# Antibody Fv changes against a DUF5666 domain-containing protein

Target, a DUF5666 domain-containing protein from a Pseudomonadota bacterium: MFNRKGALLSLSLLLTAPLAVAHHSTANFDQTKEQTITGVVSYFAFTNPHSYIDLEATADPQSGKAEPYKVFAPGRVLLIRYDWLLPDLKAGDKVTITGAPDRKDPHFMYLKSITFASGKVWQRSQQIPE

Starting Fv, numbered sequentially along each chain: VH: EVQLVQSGAEVKKPGSSVKVSCKASGYTFNRYAINWVRQAPGQGLEWMGEIFLKKNKLFYAQKFQGRVTITADKSTSTAYMELSSLRSEDTAVYYCAREPHKADEYTWIAYWGQGTTVTVSS VL: DIQMTQSPSSLSASVGDRVTITCRISENVGNDLAWYQQKPGKAPKLLIYAADNLEDGVPSRFSGSGSGTDFTLTISSLQPEDFATYYCQHYNAWEYTFGQGTKLEIK

Computed backbone of the complex, before any changes:
Amino acid sequence: MFNRKGALLSLSLLLTAPLAVAHHSTANFDQTKEQTITGVVSYFAFTNPHSYIDLEATADPQSGKAEPYKVFAPGRVLLIRYDWLLPDLKAGDKVTITGAPDRKDPHFMYLKSITFASGKVWQRSQQIPE
Amino acid sequence: EVQLVQSGAEVKKPGSSVKVSCKASGYTFNRYAINWVRQAPGQGLEWMGEIFLKKNKLFYAQKFQGRVTITADKSTSTAYMELSSLRSEDTAVYYCAREPHKADEYTWIAYWGQGTTVTVSS
Amino acid sequence: DIQMTQSPSSLSASVGDRVTITCRISENVGNDLAWYQQKPGKAPKLLIYAADNLEDGVPSRFSGSGSGTDFTLTISSLQPEDFATYYCQHYNAWEYTFGQGTKLEIK
């Protein structure tokens, strides 16, 4: 019987607090792991407090099958201040991304580095707050 | 209380330079970026550049490329903006300004100096 | 270059009126837009950050809305101290960009 009133209220409060976080926190990513994907950017949200890269990518270049990935990144302010320079990302850009996979779905990642088609590399500084 | 106190008004001839100071108090100087914004008489706001003191990283507006130099002295909590090769259209009020306490999330200008009038005339 | 266009460039209104000022930006900026008030001879004052967040100490008659490319500043009941010039502002491409301003005058 679930009118165990205090326990249900406590559980409801806990559930509402985590659900107020509208974006993936860095705690959702397994920082002990890295995965590398290569693909084509479909969208870049260069925004605060977090940026995102949507891309069709694969972890296995031999497969030839791309899947949708979403890569969580520091916000616009932090990216700019920590040397996210040219070129700007846009749809159609070919990139290689290394990042920490989400603990539940590895198609979500937290950005550690990105290599642009030009060969330029951006690497997330340890000084950037998570 | 955050305060930004700027140097006094200046009258300059074309071709010379001006250096405006901005003394900060009421906060930890090194933690926040300082921006420079000017406003010509009857005109809008025009951003000139920023110094991100935490990394000593400089950003300049393209329009002022090669003419503006932004510096800071952390020991006196003072930022400076120097504009060279002055022209009559550089007549303006020059503001220093500090970003908000949550600047890592958002970039706008929360605290403004009182402004420094620079008049360029022959 | 990012382009920011405020509408109207100027308007006249009476105390107690509801006033709406818009800012259109040439690219999608999410919610990364701020609004400032400036009175003659004074430095600008931040009103709204992140499109719809009221800065501390700003009266609740001010509100912001919008996302993407179209943003609105609303003053619900105009007060005598609200006659000023209003600017929108965005930070993009390693530059700050201000709208051209909207001058709000007493009718």
């Amino acid at each position: 019987m679930f009118n165990r009133k205090g326990a249900l209220l406590s559980l409801s409060l806990l559930l509402t607090a985590p659900l107020a976080v509208a974006h993936h926190s860095t705690a959702n990513f397994d920082q002990t792991k890295e995965q590398t994907i290569t693909g084509v950017v479909s969208y870049f949200a260069f925004t605060n407090p977090h940026s995102y890269i949507d891309l069709e990518a694969t972890a296995d270049p031999q497969s030839g099958k791309a899947e949708p990935y979403k890569v969580f990144a520091p916000g616009r302010v932090l990216l700019i201040r920590y040397d996210w320079l040219l070129p700007d990302l846009k749809a159609g850009d070919k990139v290689t991304i290394t990042g920490a996979p989400d603990r539940k779905d590895p198609h979500f990642m937290y950005l550690k580095s990105i290599t642009f088609a030009s060969g330029k590399v951006w690497q997330r500084s340890q000084q950037i707050p998570e | 209380e955050v305060q930004l106190v700027q140097s006094g008004a200046e009258v300059k001839k074309p071709g010379s330079s001006v250096k405006v100071s901005c003394k900060a108090s009421g906060y930890t100087f090194n933690r926040y970026a300082i921006n420079w914004v000017r406003q010509a008489p009857g005109q809008g706001l025009e951003w000139m550049g920023e110094i991100f003191l935490k990394k000593n990283k400089l950003f300049y507006a393209q329009k002022f490329q090669g003419r503006v130099t932004i510096t800071a002295d952390k020991s006196t909590s003072t930022a400076y903006m120097e504009l060279s090769s002055l022209r009559s259209e550089d007549t303006a009020v020059y503001y220093c300004a500090r970003e908000p306490h949550k600047a890592d999330e958002y970039t706008w200008i929360a605290y403004w100096g009182q402004g420094t009038t620079v008049t360029v005339s022959s | 270059d990012i382009q920011m266009t405020q509408s109207p460039s100027s308007l006249s209104a009476s105390v107690g009126d509801r006033v709406t000022i818009t800012c259109r930006i040439s690219e999608n900026v999410g919610n990364d837009l701020a609004w400032y008030q400036q009175k003659p001879g004074k430095a600008p004052k931040l009103l709204i950050y992140a499109a719809d967040n009221l800065e501390d100490g700003v009266p609740s008659r001010f509100s912001g809305s919008g996302s993407g490319t179209d943003f609105t500043l609303t003053i619900s009941s105009l007060q005598p101290e609200d006659f000023a010039t209003y600017y929108c502002q965005h930070y993009n491409a390693w530059e700050y960009t201000f709208g051209q301003g909207t001058k709000l005058e007493i009718k």

All structures and binding outcomes here were predicted by computer, not measured.

## Heavy E105V, light N92D

With heavy E105V and light N92D, predicted affinity was essentially unchanged from the starting template. Val105 in CDR-H3 lay against target Pro49, as the glutamate had. Asp92 in CDR-L3 turned a glancing contact with target Arg76 into a salt bridge, but the pose shifted and the pair brought no net gain.

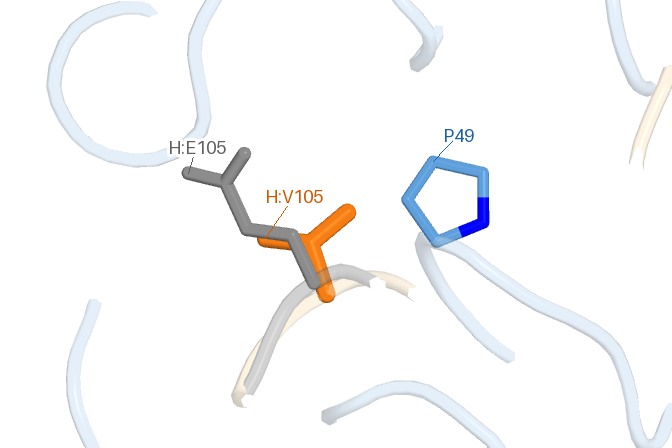
Heavy E105V by target Pro49, with the old binder overlaid on the new pose (old side chain gray, new orange, target blue). These views use one predicted model apiece and draw its polar contacts as dashes; some don't hold up in repeat predictions, and the text doesn't count them.

## Heavy K55D, E105L, Y106L

The candidate carrying heavy K55D, E105L and Y106L ranked worse and could not be placed reliably. Lys55 in CDR-H2 had rested on target Tyr82, while Glu105 met target Pro49 and Tyr106 grazed target Asn48 and Val77. An aspartate at 55 may have been repelled by nearby target Asp83.

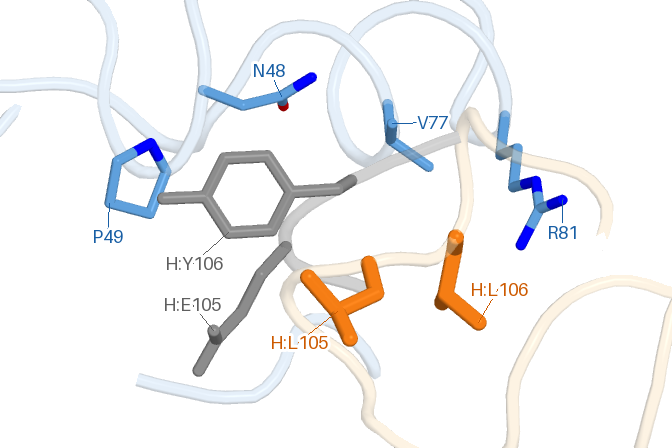
Heavy E105L and Y106L overlaid on the earlier pose, with target Asn48, Pro49, Val77 and Arg81.

## Heavy E50Q, F52G, Y106W

Predicted affinity decreased with heavy E50Q, F52G and Y106W, and the pose became uncertain. In CDR-H2, Glu50 had formed a salt bridge to target Arg81, and Phe52 had leaned on the same arginine. Losing both charge and ring probably mattered, although the bulkier Trp106 could also have interfered.

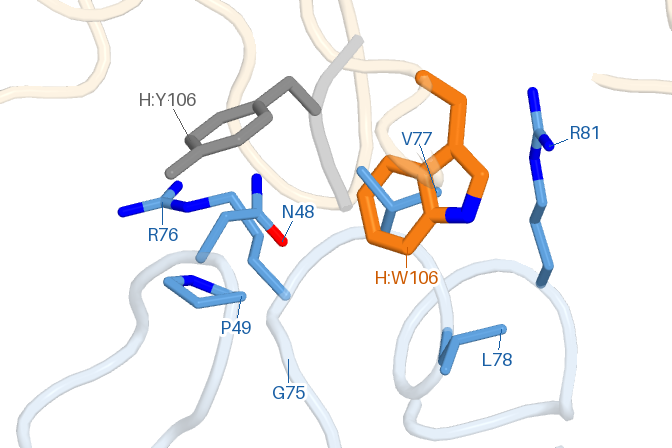
Heavy Y106W overlaid on the earlier pose, near target Asn48, Val77 and Arg81.

## Heavy F52A, A103W, light G30L

Heavy F52A and A103W with light G30L gave an expected weaker binder, with no dependable pose. Alanine removed the ring beside target Arg81, while tryptophan may have crowded the spot where heavy Ala103 had brushed target Val77 and Arg81. Light Gly30 had made no consistent contact.

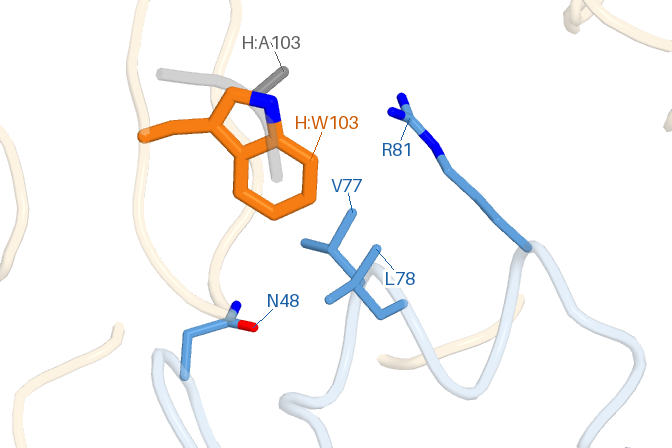
Heavy A103W overlaid on the earlier pose, near target Val77, Leu78 and Arg81.

## Heavy T107Y, light W94Y

Heavy T107Y with light W94Y ranked better and became the template. In CDR-H3, Thr107 had contacted target Val77, whereas tyrosine also reached Arg81, plausibly because a broad ring suits arginine's flat, charged end. Tyr94 in CDR-L3 kept the tryptophan's contact with target Ile80 but lost Leu85. The pose shifted, and light Ala93 settled against target Val77. Neither tyrosine was tested alone.

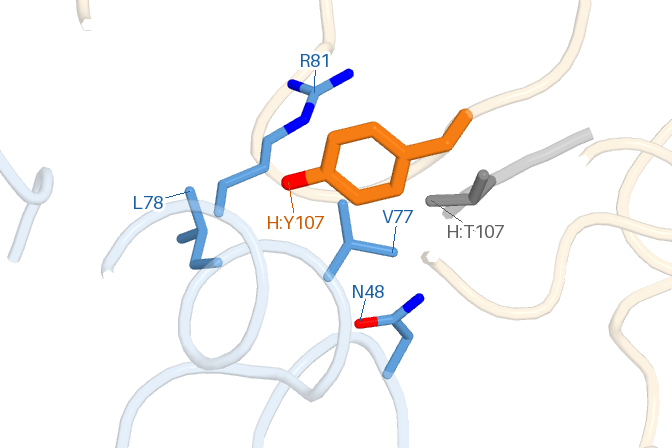
Heavy T107Y with target Asn48, Val77, Leu78 and Arg81.

## Heavy K55W, K57W

Predicted affinity fell sharply with heavy K55W and K57W, leaving no reliable pose. In the template, both lysines formed salt bridges to target Asp83. Lys55 also lay along target Tyr82, and Lys57 contacted target Arg81 and hydrogen-bonded to the Ile80 backbone. Bulky, neutral tryptophans could not supply the charge pairing, a likely reason for the loss.

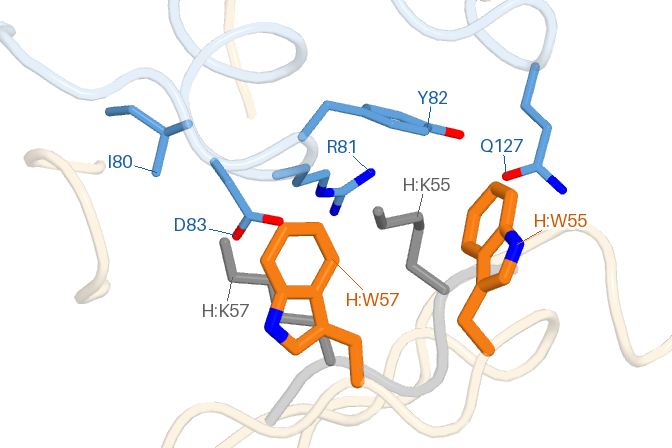
Heavy K55W and K57W overlaid on the earlier pose, with target Ile80, Arg81, Tyr82 and Asp83.

## Heavy F52L, light Y91S

Combining heavy F52L with light Y91S produced a candidate that ranked far worse and had no trustworthy placement. Phe52 had covered target Arg81 and Tyr82, and Tyr91 in CDR-L3 had pressed against target Val77. Leucine lacks a flat face and serine is small, so either change could have loosened the fit.

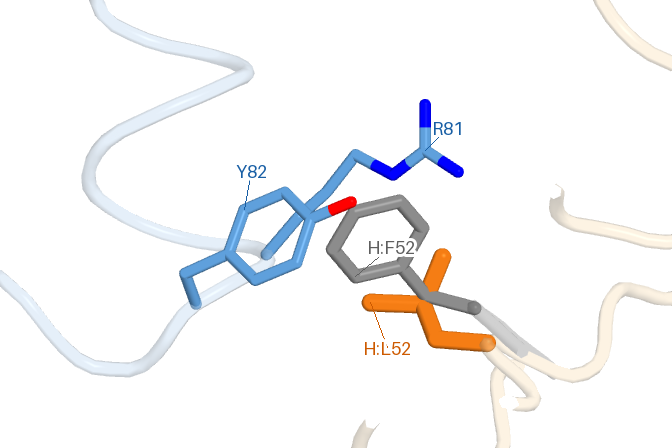
Heavy F52L with target Arg81 and Tyr82.

## Heavy F52D, light A93W

A much weaker binder was expected from heavy F52D with light A93W, and its pose was unresolved. Aspartate might have paired with target Arg81, but it gave up the ring. Ala93 had sat close against target Val77 and Ile80, where tryptophan was probably too large.

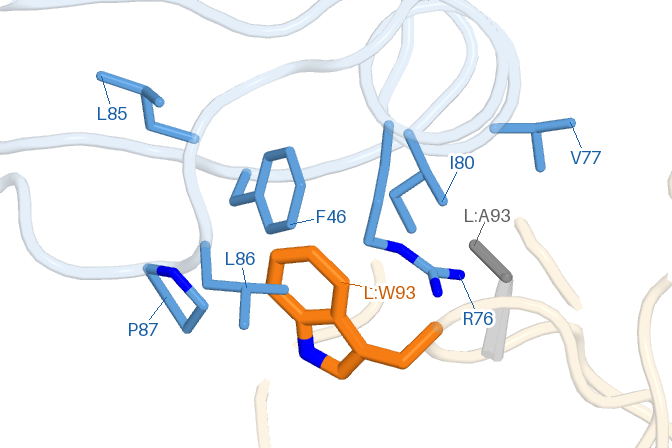
Light A93W near target Arg76, Val77 and Ile80.

## Heavy Y107F, light A93P

Heavy Y107F with light A93P ranked about level with the template, which was retained. Phe107 preserved the contacts with target Val77 and Arg81, suggesting that the hydroxyl was dispensable. Pro93 kept target Ile80 but lost Val77, and in the shifted pose heavy Lys57 no longer rested on target Arg81.

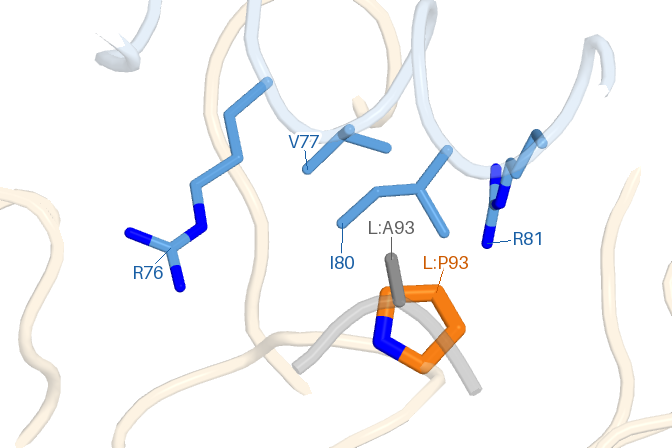
Light A93P with target Arg76, Val77, Ile80 and Arg81.

## Heavy F52M, light A93I

Heavy F52M and light A93I caused a large decrease in predicted affinity, and no pose was convincing. Flexible methionine may have been a poor substitute for the ring against target Arg81 and Tyr82. Isoleucine could also have overfilled the space beside target Val77 and Ile80.

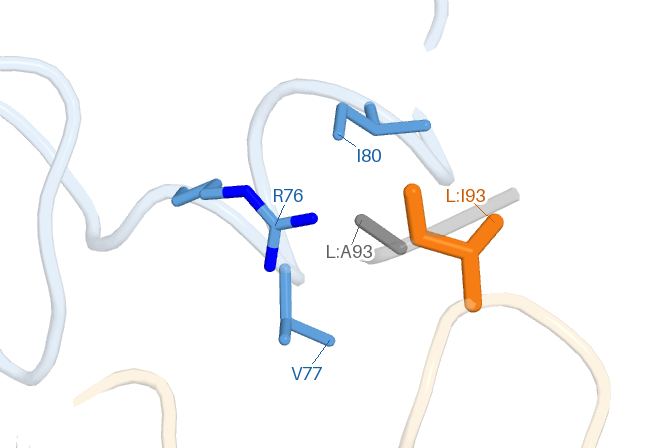
Light A93I with target Arg76, Val77 and Ile80.

## Heavy F52Y, F59L

After heavy F52Y and F59L, predicted affinity held steady and the template stayed. Tyr52 kept both contacts, with target Arg81 and Tyr82, and added a hydrogen bond to Tyr82. Leu59 lost the phenylalanine's faint contact with target Ile80, while a pose shift brought heavy Lys54 against target Gln127. Set beside the earlier changes at 52, this suggested a preference for an aromatic ring.

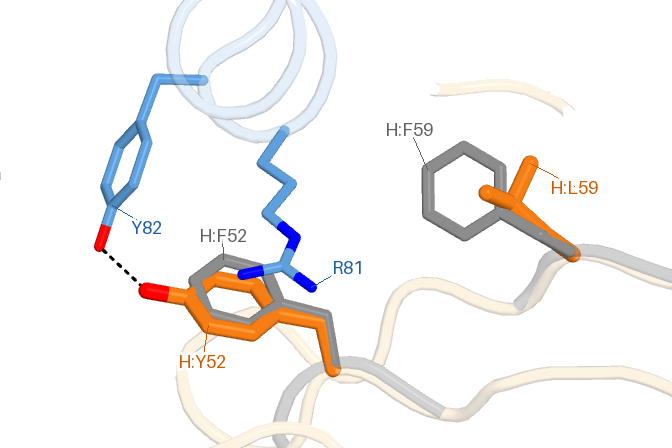
Heavy F52Y and F59L by target Arg81 and Tyr82, with the old binder overlaid on the new pose.

## Heavy K54P, light G30N, A93T

Predicted affinity increased with heavy K54P, light G30N and light A93T, and all three entered the template. Their own contacts were too faint to explain the gain. Pro54 still skimmed target Tyr82 but no longer Gln127, and Asn30 just reached target Thr47. Thr93 brushed target Arg76, Val77 and Ile80, less closely than alanine had held the latter two.

The accompanying pose shift may have helped. Heavy Phe59 met target Arg81 and heavy Glu105 hydrogen-bonded to target His50, although light Tyr91 eased away from target Val77.

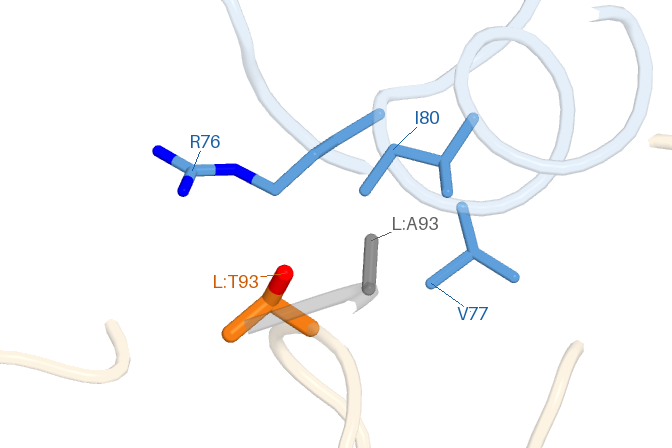
Light A93T with target Arg76, Val77 and Ile80.

## Heavy K55R, E105D, light Y94E

The combination of heavy K55R, heavy E105D and light Y94E ranked worse. Arg55 retained the contacts with target Tyr82 and Asp83 and added a hydrogen bond to the Arg81 backbone, so the cost probably lay elsewhere. The shorter Asp105 lost the hydrogen bond to target His50. Glu94 kept target Ile80 but gave up the tyrosine's contact with Val77 and its hydrogen bond to Arg81.

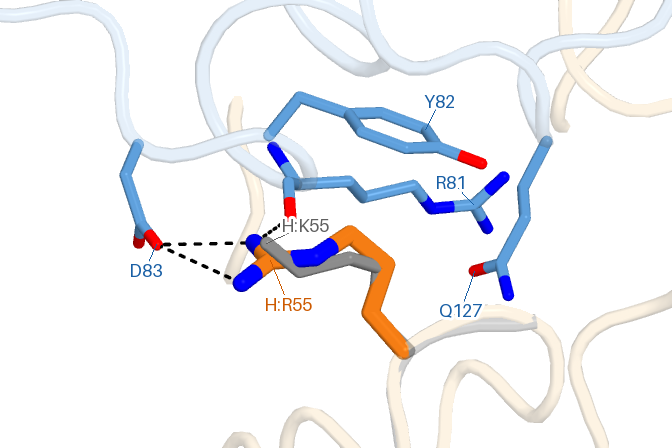
Heavy K55R by target Arg81, Tyr82 and Asp83, with the old binder overlaid on the new pose.

## Heavy P54W, light Y91W

With heavy P54W and light Y91W, the candidate was expected to be a far weaker binder and could not be positioned with confidence. Pro54 had only grazed target Tyr82, as Tyr91 had target Asn48 and Val77. The lost contacts explained little, though the tryptophans may have crowded the interface or distorted their loops.

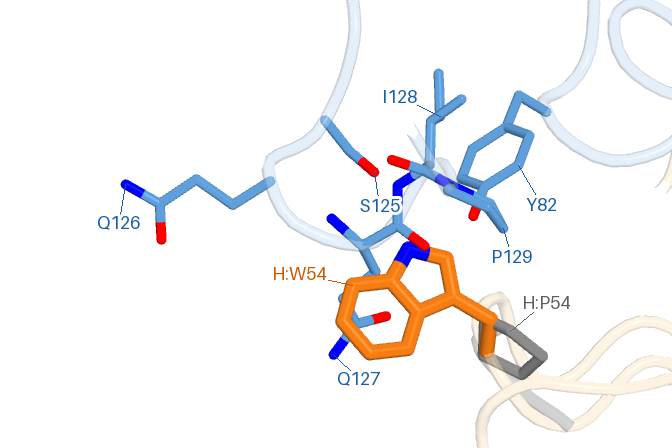
Heavy P54W overlaid on the earlier pose, near target Tyr82, Gln127 and Pro129.

## Heavy W108F, light N92D

Heavy W108F with light N92D ranked far better and replaced the template. Asp92 kept the asparagine's backbone hydrogen bond to target Asn48 and added a salt bridge to Arg76. Neither residue at heavy 108 touched the target consistently, and heavy Glu105 lost its hold on target His50. The salt bridge plausibly contributed, but N92D had brought no net gain alongside E105V earlier. The changed template or an indirect effect of Phe108 may therefore have mattered.

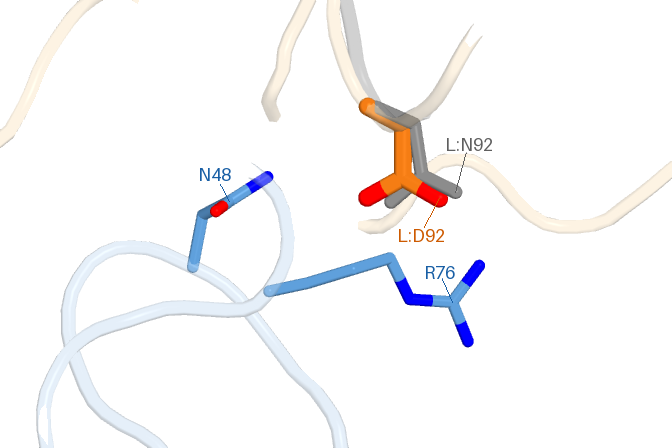
Light N92D by target Asn48 and Arg76, with the old binder overlaid on the new pose.

## Final design

This last candidate was the best overall and ranked far better than the start, with a confidently predicted interface. It carried heavy K54P, T107Y and W108F, and light G30N, N92D, A93T and W94Y.

Final sequence: VH: EVQLVQSGAEVKKPGSSVKVSCKASGYTFNRYAINWVRQAPGQGLEWMGEIFLPKNKLFYAQKFQGRVTITADKSTSTAYMELSSLRSEDTAVYYCAREPHKADEYYFIAYWGQGTTVTVSS VL: DIQMTQSPSSLSASVGDRVTITCRISENVNNDLAWYQQKPGKAPKLLIYAADNLEDGVPSRFSGSGSGTDFTLTISSLQPEDFATYYCQHYDTYEYTFGQGTKLEIK

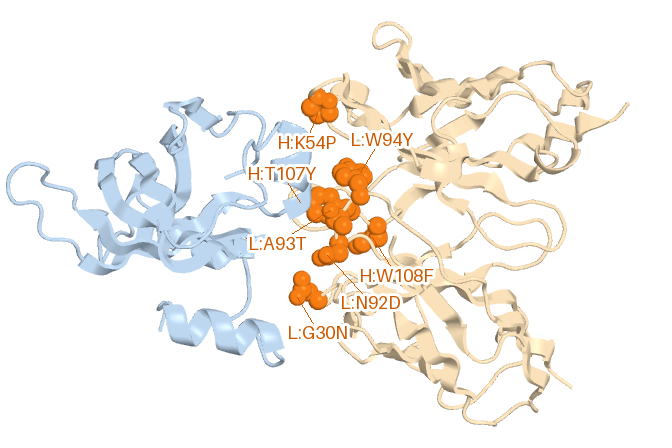
The final complex, with the target pale blue, the binder pale orange and changed side chains as orange spheres.

## What the predictions favored

The predictions favored surrounding target Arg81 with acids and rings: heavy Glu50 and Glu99 for salt bridges, aromatics at heavy 52 and 107, and light Tyr94 for a hydrogen bond. The rings at 107 and 94 also covered the hydrophobic helical face, target Val77, Leu78 and Ile80. Target Asp83 suited positive side chains at heavy 55 and 57, while target Arg76 and Asn48 were served by light Asp92 and Asp32.

The changes to avoid, though always tested in combination, were non-aromatic residues at heavy 52, loss of charge at heavy 50, 55 or 57, and glutamate at light 94. The predictions also disfavored large residues at light 93, replacing light Tyr91, and adding tryptophan at heavy 54, 103 or 106.